The starting design is a 70-residue minibinder whose three helices sit against pyridoxamine 5'-phosphate oxidase from Gammaproteobacteria. All structures and binding outcomes here are computed predictions, not laboratory measurements.

Target sequence: MAQPTPDIETIRASYQEFSDSFETLLMATSNNSGQPEASYATYIKDSGEYYVYLSELAPHTGNLLEHPQCSVLFIENEEDASHLFARQRLTYQCEASEVTRGSDHFENIMDKFEKKFSNFMKTLRQLEDFHLFRIKPNKGSYVAGFAKAYEISGPNLETITLRNEKGHTSQNKSVESKINNVAAA

Starting binder sequence: SEEVRERAREYFALIAFMLGSPDPRAIRKVVRRALQVLERDDDDSAERERQIRAVKYLLRVLDPIIEEER

The two are predicted to dock like this:
């Protein structure tokens, strides 16, 4: 079999499996003054998009109501990383839109929240000071490990390209060299 | 009862998780609104009644904690 390095479907399966292992997502939002807010939320993933049900009491909600541009991050724990400079991670640039309360779409996603968490979500989904946001990724960056950084693009995120490694640190080059030396033996 | 207390702990945790905050004042606001929804619902189910009891118990626990910070 040809070994284009790496196979696109293998890479896609990798970042999908990686991100699917998380119960929460990290996100970056901003307000009218450009002040960023780092936060996290539980979510439902559906058809490659993320859905979050957020309270007006939390600043990220007001941010998303004003400014739909946001990003989402999944990143491995520091304790699990082989090297802190090569932590496995997936970042999406996204656009948020509110899912209209009472629409079929709203009800379908909230049914999934109820199944995921508990029957009490049946009550919480009726709170009108919570908002359901659809977070649609339009561009991504996936680091699978040392020297394995990929860009994800295209209308359905179908394009995956290996990022050139110009700008690697000397530490990264040292580790890569050691690996190459082992393989040559 | 023990069921009521267990449900109240579960609801507190779920609300705190959905809020991203364990702040008892914020949680109480959400709990109060949840009670309003449950009480307006004309569904006479046993599950609704169990949720009402748990939510009322949670308010009874939260009120003195919040008032001690006055």
């Amino acid at each position: 079999m040809a070994q284009p390095t790496p196979d696109i479907e293998t890479i896609r399966a990798s970042y999908q499996e990686f991100s699917d292992s998380f119960e929460t997502l990290l996100m970056a939002t901003s307000n009218n003054s450009g002040q960023p807010e780092a936060s996290y939320a539980t979510y439902i993933k559906d058809s490659g998009e993320y859905y979050v049900y957020l309270s007006e009491l939390a600043p990220h909600t007001g941010n998303l109501l004003e400014h739909p541009q946001c990003s989402v991050l999944f990143i491995e724990n520091e304790e699990d990383a082989s090297h802190l400079f090569a932590r496995q991670r997936l970042t999406y640039q996204c656009e948020a839109s509110e899912v209209t309360r009472g629409s079929d779409h709203f009800e379908n996603i909230m049914d999934k929240f109820e199944k995921k968490f508990s029957n009490f979500m049946k009550t919480l989904r009726q709170l009108e000071d919570f908002h359901l946001f659809r977070i649609k990724p339009n561009k991504g960056s996936y680091v699978a490990g040392f020297a394995k950084a990929y860009e994800i693009s295209g209308p359905n995120l179908e394009t995956i390209t290996l990022r050139n490694e110009k700008g690697h640190t000397s530490q990264n080059k040292s580790v890569e060299s050691k690996i190459n030396n082992v393989a040559a033996a | 009862s023990e069921e009521v207390r267990e449900r109240a702990r579960e609801y507190f945790a779920l609300i705190a998780f959905m809020l991203g905050s364990p702040d008892p004042r914020a949680i109480r606001k959400v709990v109060r609104r949840a009670l309003q929804v449950l009480e307006r619902d004309d569904d006479d189910s046993a599950e609704r009644e169990r949720q009402i009891r748990a939510v009322k118990y949670l308010l009874r626990v939260l009120d003195p904690i919040i008032e001690e910070e006055r």

Helix 1 of the binder lays Tyr11, Leu14 and Ile15 on a helical stretch of the target that includes Phe120 and Leu124, while binder Phe17, Met18 and Leu19 reach target Thr42, Tyr53 and Leu57, respectively. Helix 2 touches target Leu57, Thr123, Gln126 and Phe130 and forms a salt bridge with Asp129. Helix 3 meets target Phe120 and makes hydrogen bonds to Asn119 and Thr123. Each design below is made from the running best, initially this starting design.

What happens with arginine in place of binder Glu47, a helix 3 residue that hydrogen-bonds to target Asn119?

Result: Computed binding goes down sharply, and the replacement is dropped. Arg47 still touches target Asn119 but makes no hydrogen bond to it, and binder Leu14 loses contact with target Phe117 and Met121. Glutamate accepts hydrogen bonds, whereas arginine is a longer, positively charged donor, which may suit this spot poorly.

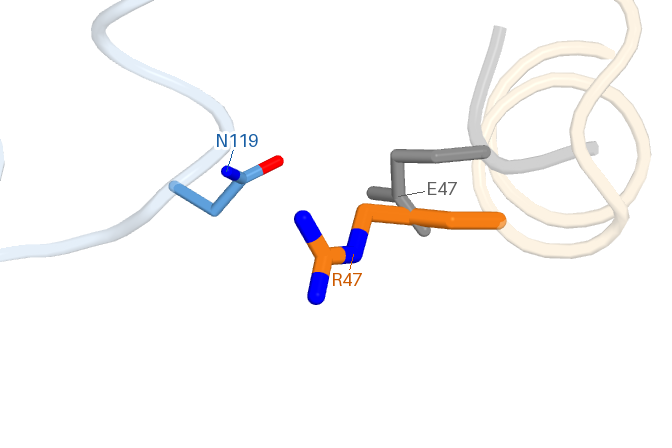
Arginine in place of binder Glu47 beside target Asn119, with the old side chain gray, the new one orange and the target residue blue. Dashes in these pictures mark polar contacts in a single prediction; some don't hold up in repeat predictions, and the text doesn't count them.

How does a design fare with arginine in place of Glu6 and histidine in place of Tyr11? Both lie on binder helix 1, where Glu6 has no lasting contact with the target and Tyr11 rests on target Phe120.

Result: The pair is expected to hurt and is not kept. Arg6 makes no stable contact either, and His11 still meets target Phe120. A smaller ring may cover that phenylalanine less well, but the charge reversal at position 6 could also contribute.

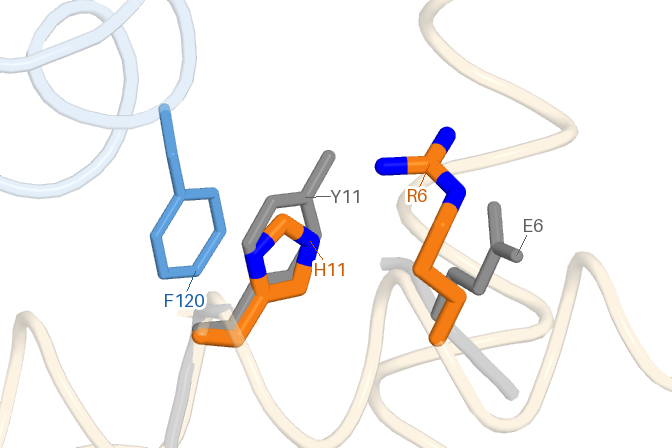
Histidine in place of binder Tyr11 and arginine in place of Glu6, with target Phe120.

What about serine in place of Glu10 and phenylalanine in place of Val30? Binder Glu10, on helix 1, only grazes target Ser118, while Val30, on helix 2, sits against target Phe130.

Result: This design is predicted to be strongly deleterious, so the running best stands. Ser10 has no persistent partner, and Phe30 reaches target Leu127 and Asp129 as well as Phe130. Contacts disappear on every binder helix, including that of Lys29 with target Leu57, suggesting that the bulky ring shifts how the binder sits. Neither replacement is tested alone.

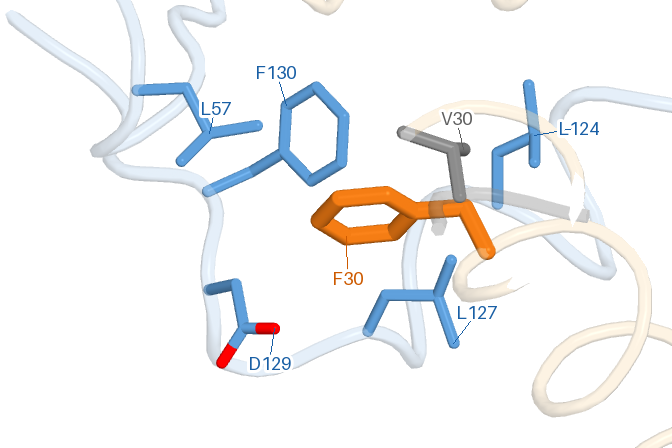
Phenylalanine in place of binder Val30, near target Leu127, Asp129 and Phe130.

Binder Gln51, on helix 3, lies against target Phe120 and hydrogen-bonds to target Thr123. What does asparagine in place of Gln51 do?

Result: Computed binding goes down, and glutamine stays. Asn51 only brushes target Asn119, Phe120 and Thr123. It offers the same amide on a side chain one carbon shorter, so the likely problem is reach.

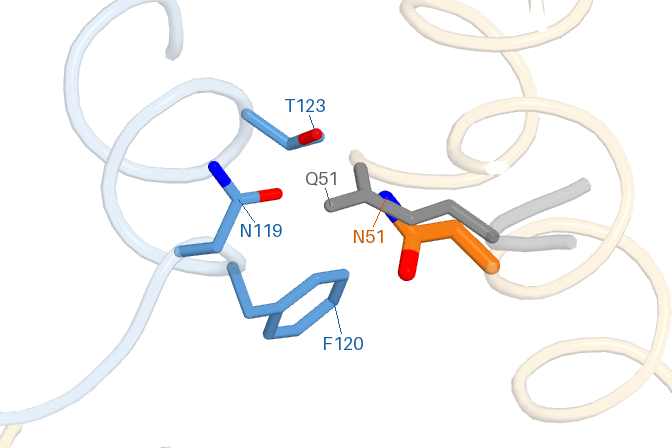
Asparagine in place of binder Gln51, with target Asn119, Phe120 and Thr123.

On helix 2, binder Ala34 makes only glancing contact with target Phe120, Thr123 and Leu127. What follows from threonine in place of Ala34?

Result: The replacement is predicted to be roughly neutral and is not carried forward. Thr34 settles against target Phe120, but binder Val37 leaves target Thr123 and binder Glu47 loses its hydrogen bond to target Asn119. The gain and the losses may simply cancel.

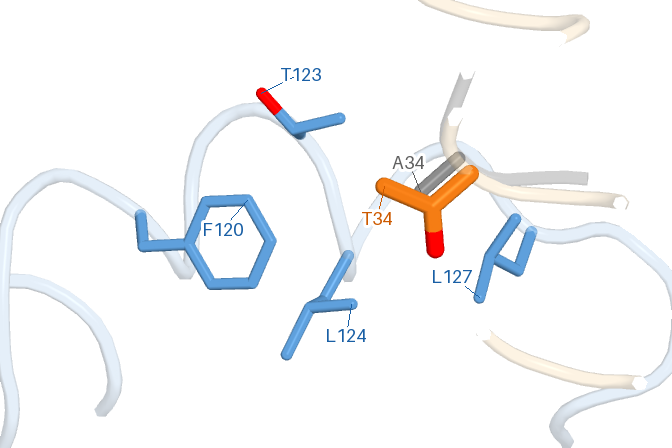
Threonine in place of binder Ala34, among target Phe120, Thr123, Leu124 and Leu127.

What if glutamine in place of Glu47 accompanies asparagine in place of Gln51? The original binder residues supply the hydrogen bonds to target Asn119 and Thr123, respectively.

Result: Together they are expected to hurt a great deal, and neither is kept. Gln47 touches target Asn119 without a hydrogen bond, and Asn51 again scarcely reaches the target. The design fares worse than Asn51 alone, which suggests that the carboxylate of Glu47 offers something a neutral amide of similar size does not.

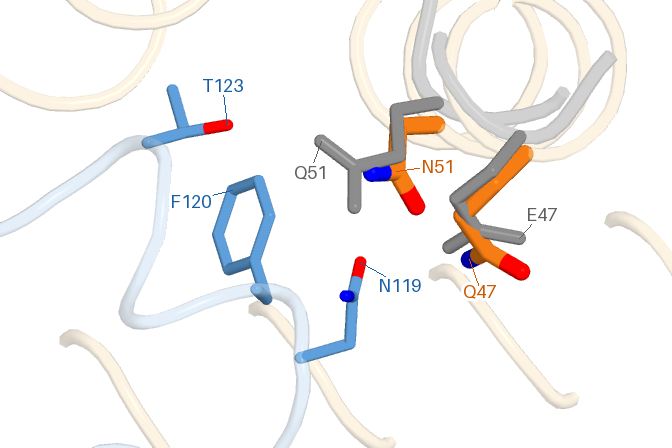
Asparagine in place of binder Gln51 and glutamine in place of Glu47, with target Asn119, Phe120 and Thr123.

How does helix 1 respond to asparagine in place of Tyr11 and glutamate in place of Leu14? Binder Tyr11 touches target Phe120, and Leu14 nestles among target Phe117, Phe120, Met121 and Leu124.

Result: Computed binding falls steeply, leaving the running best unchanged. Asn11 still meets target Phe120. Glu14 hydrogen-bonds to target Ser118 but keeps only Leu124 of the leucine's partners. That bond probably cannot repay the cost of putting a charge in a hydrophobic patch, though losing the tyrosine ring may matter too.

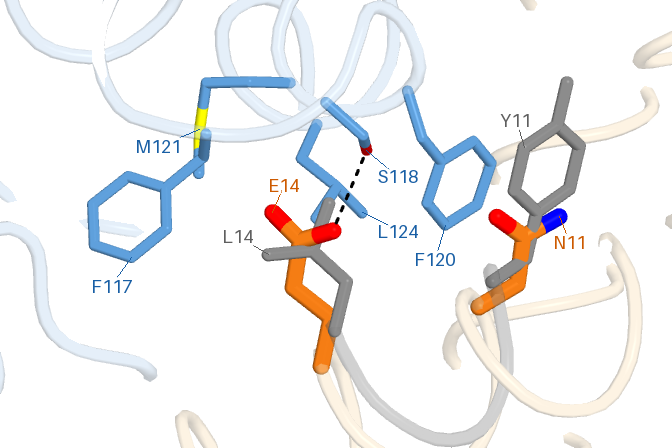
Glutamate in place of binder Leu14 and asparagine in place of Tyr11, with target Phe117, Ser118, Phe120, Met121 and Leu124.

What comes of glutamine in place of Tyr11 with leucine in place of Ile15? Both original binder residues lean on target Phe120 from helix 1, and Ile15 also meets target Leu124.

Result: The combination is predicted to be highly deleterious and is set aside. The new side chains keep the same partners, and binder Asp43 gains a salt bridge to target Lys122. However, other contacts vanish, including the hydrogen bond between binder Glu47 and target Asn119. Side-chain shape around target Phe120 may govern how the whole binder sits, but either replacement could be responsible.

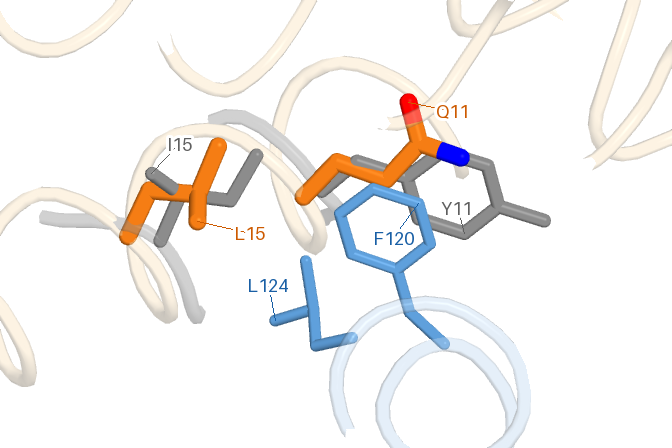
Leucine in place of binder Ile15 and glutamine in place of Tyr11, with target Phe120 and Leu124.

Binder Met18, on helix 1, contacts target Tyr53 and Met121, and binder Arg33, on helix 2, forms the salt bridge with target Asp129. What is the effect of leucine in place of Met18 and serine in place of Arg33?

Result: Computed binding goes up, and this design becomes the running best. Leu18 keeps the methionine's partners and adds target Phe130, while Ser33 gives up the salt bridge and rests on target Leu127. Branched, less flexible leucine may fit this hydrophobic site more snugly, although the credit cannot be divided between the replacements.

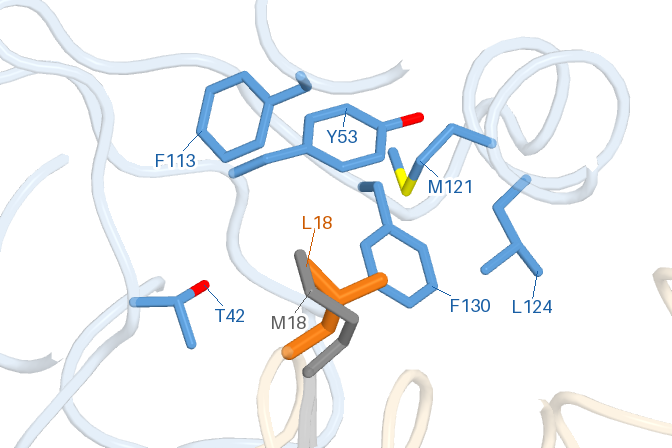
Leucine in place of binder Met18, near target Tyr53, Met121 and Phe130.

With binder Ser33 now lying against target Leu127, what does leucine in place of Ser33 bring?

Result: It is expected to hurt badly, so serine remains. Leu33 touches the same target residue, and the contacts do not explain the drop. One possibility is that a spot near target Asp129 prefers a polar side chain.

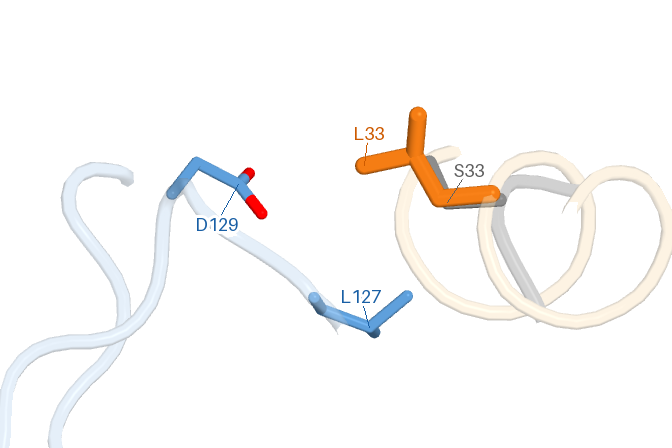
Leucine in place of binder Ser33, beside target Leu127 and Asp129.

How about phenylalanine in place of Tyr11 and leucine in place of Glu47? In the running best, binder Tyr11 rests on target Phe120 and Glu47 hydrogen-bonds to target Asn119.

Result: Computed binding drops far below that of the running best, and both replacements are discarded. Phe11 adds contact with target Leu124, but binder Ile15 and Val55 come away from target Phe120. Leu47 touches target Asn119 with a side chain that cannot hydrogen-bond. This fits the earlier signs that position 47 favors glutamate, without clearing Phe11 of a role.

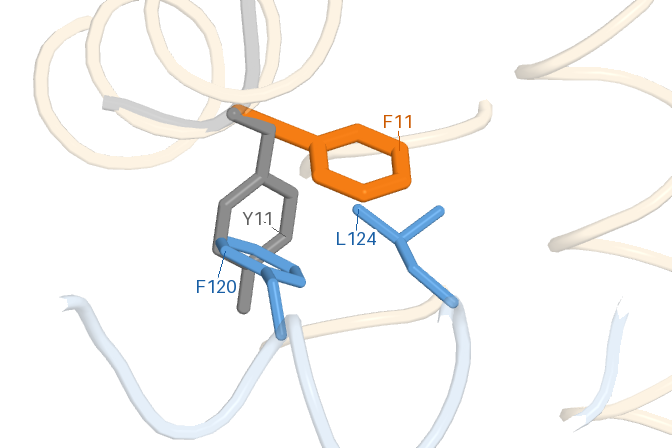
Phenylalanine in place of binder Tyr11, with target Phe120 and Leu124.

What happens with tyrosine in place of binder Gln51, which touches target Phe120 and hydrogen-bonds to target Thr123?

Result: The prediction is strongly deleterious, and Gln51 is retained. Tyr51 lies against target Asn119 and Phe120, but the hydrogen bonds from binder positions 47 and 51 are gone. Binder Ile15 also leaves target Phe120, and Ser33 leaves target Leu127. With asparagine apparently too short and tyrosine too bulky, glutamine seems well matched to the space.

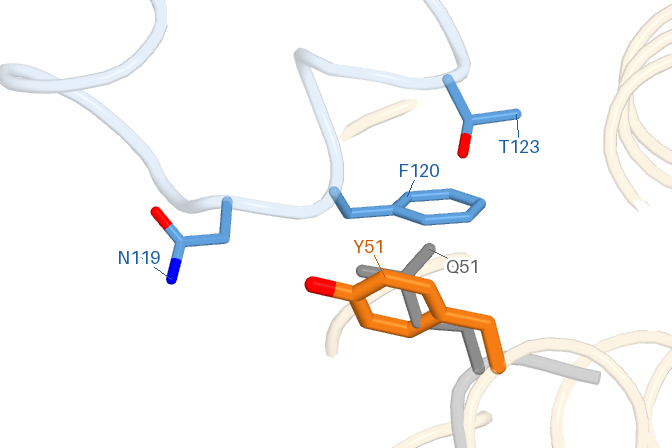
Tyrosine in place of binder Gln51, with target Asn119, Phe120 and Thr123.

In the running best, binder Phe17 on helix 1 sits against Thr42 in a target loop. How does leucine in place of Phe17 fare?

Result: The replacement is predicted to be beneficial and joins Leu18 and Ser33 in the running best. Leu17 keeps target Thr42 and also meets target Phe117, although binder Leu14 loses touch with target Phe120. A smaller hydrophobic side chain may fit here more easily than a rigid ring.

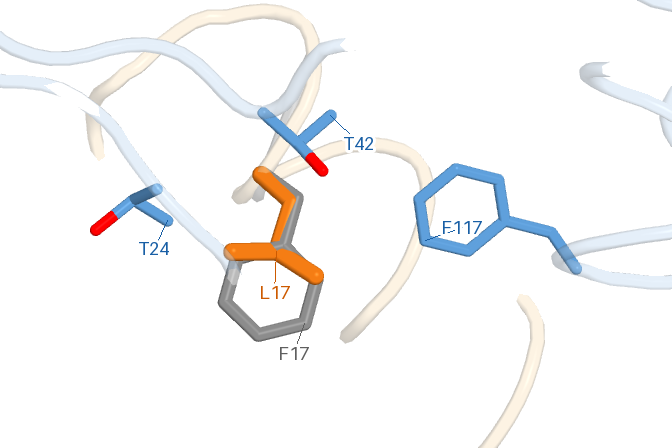
Leucine in place of binder Phe17, among target Thr24, Thr42 and Phe117.

What do tyrosine in place of Gly20 and tryptophan in place of Val55 do together? Binder Gly20, in a loop, skims target Tyr40, and Val55, on helix 3, contacts target Phe120.

Result: They are expected to hurt severely and are not adopted. Tyr20 reaches target Ser39, Tyr40 and His60, and Trp55 spans target Phe120 and Leu124. Yet binder Leu19 and Lys29 part from target Leu57, and Ile15 from target Phe120. Either large ring may gain its contacts by displacing better ones, and the loop may also need the flexibility of glycine.

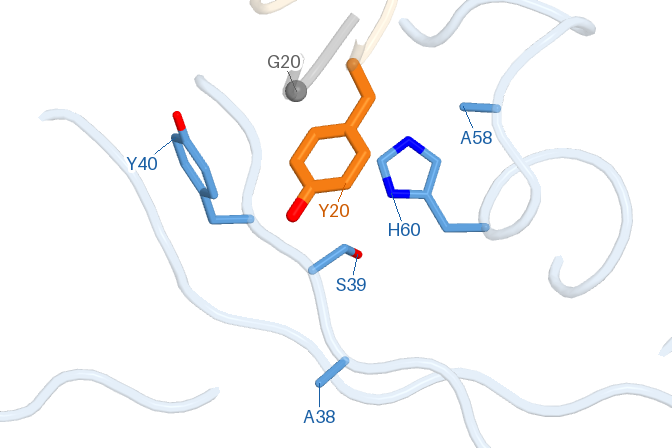
Tyrosine in place of binder Gly20, near target Ser39, Tyr40 and His60.

Binder Leu18 touches target Tyr53 and Phe130, and binder Val30 also meets that phenylalanine. What follows from lysine in place of Leu18 and alanine in place of Val30?

Result: Computed binding goes down steeply, and the running best holds. The binder cannot be placed reliably on the target, so there are no new contacts to interpret. Plausibly, lysine brings a charge into a hydrophobic site while alanine removes packing beside it.

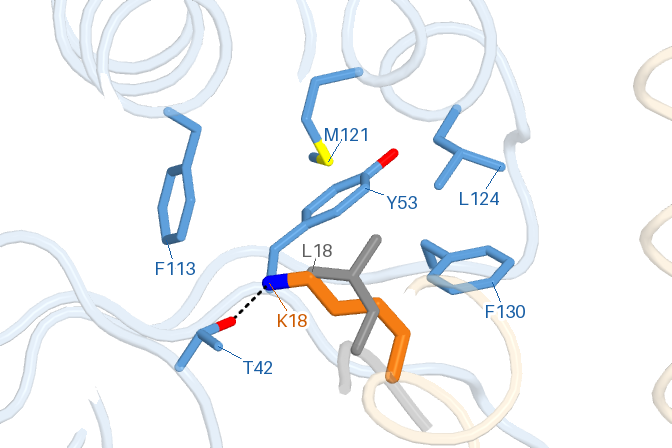
Lysine in place of binder Leu18, with target Tyr53, Met121 and Phe130.

The best design overall has leucine in place of Phe17, leucine in place of Met18 and serine in place of Arg33. Its predicted binding is far better than that of the starting design, and its interface is modelled with confidence.

Final binder sequence: SEEVRERAREYFALIALLLGSPDPRAIRKVVRSALQVLERDDDDSAERERQIRAVKYLLRVLDPIIEEER

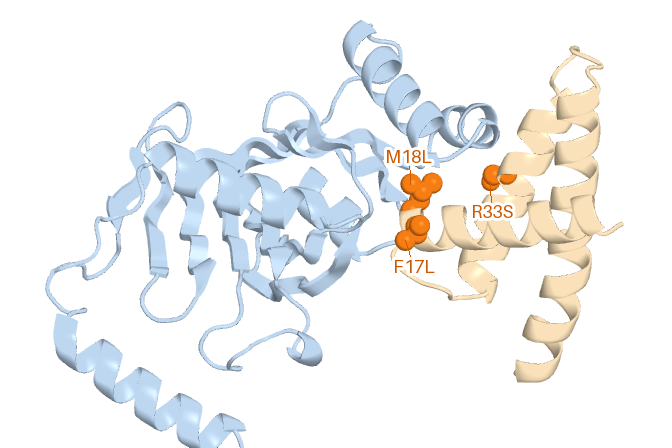
The whole final complex, with the target pale blue, the binder pale orange and the side chains that differ from the start as orange spheres.

For this target, the predictions favor a helix 1 face built largely from medium-sized hydrophobic side chains. Binder Leu14 and Ile15, with the ring of Tyr11, cover the target patch of Phe117, Phe120, Met121 and Leu124. Leu17 meets target Thr42 and Phe117, Leu18 meets target Tyr53 and Phe130, and Leu19 meets target Leu57. Of the retained replacements, only Leu17 has a predicted benefit shown on its own.

On the other binder helices, they favor compact valines at 30 and 55, against target Phe130 and Phe120, and a small polar serine at 33 beside target Leu127. They also favor glutamate at 47 and glutamine at 51, which hydrogen-bond to target Asn119 and Thr123.

The predictions argue most directly against giving up those hydrogen bonds or putting leucine at binder position 33. Designs with paired replacements also warn against charges at 14 or 18, large rings at 20, 30 or 55, and replacing Tyr11. In these models, new contacts that come at the expense of the existing fit tend not to pay.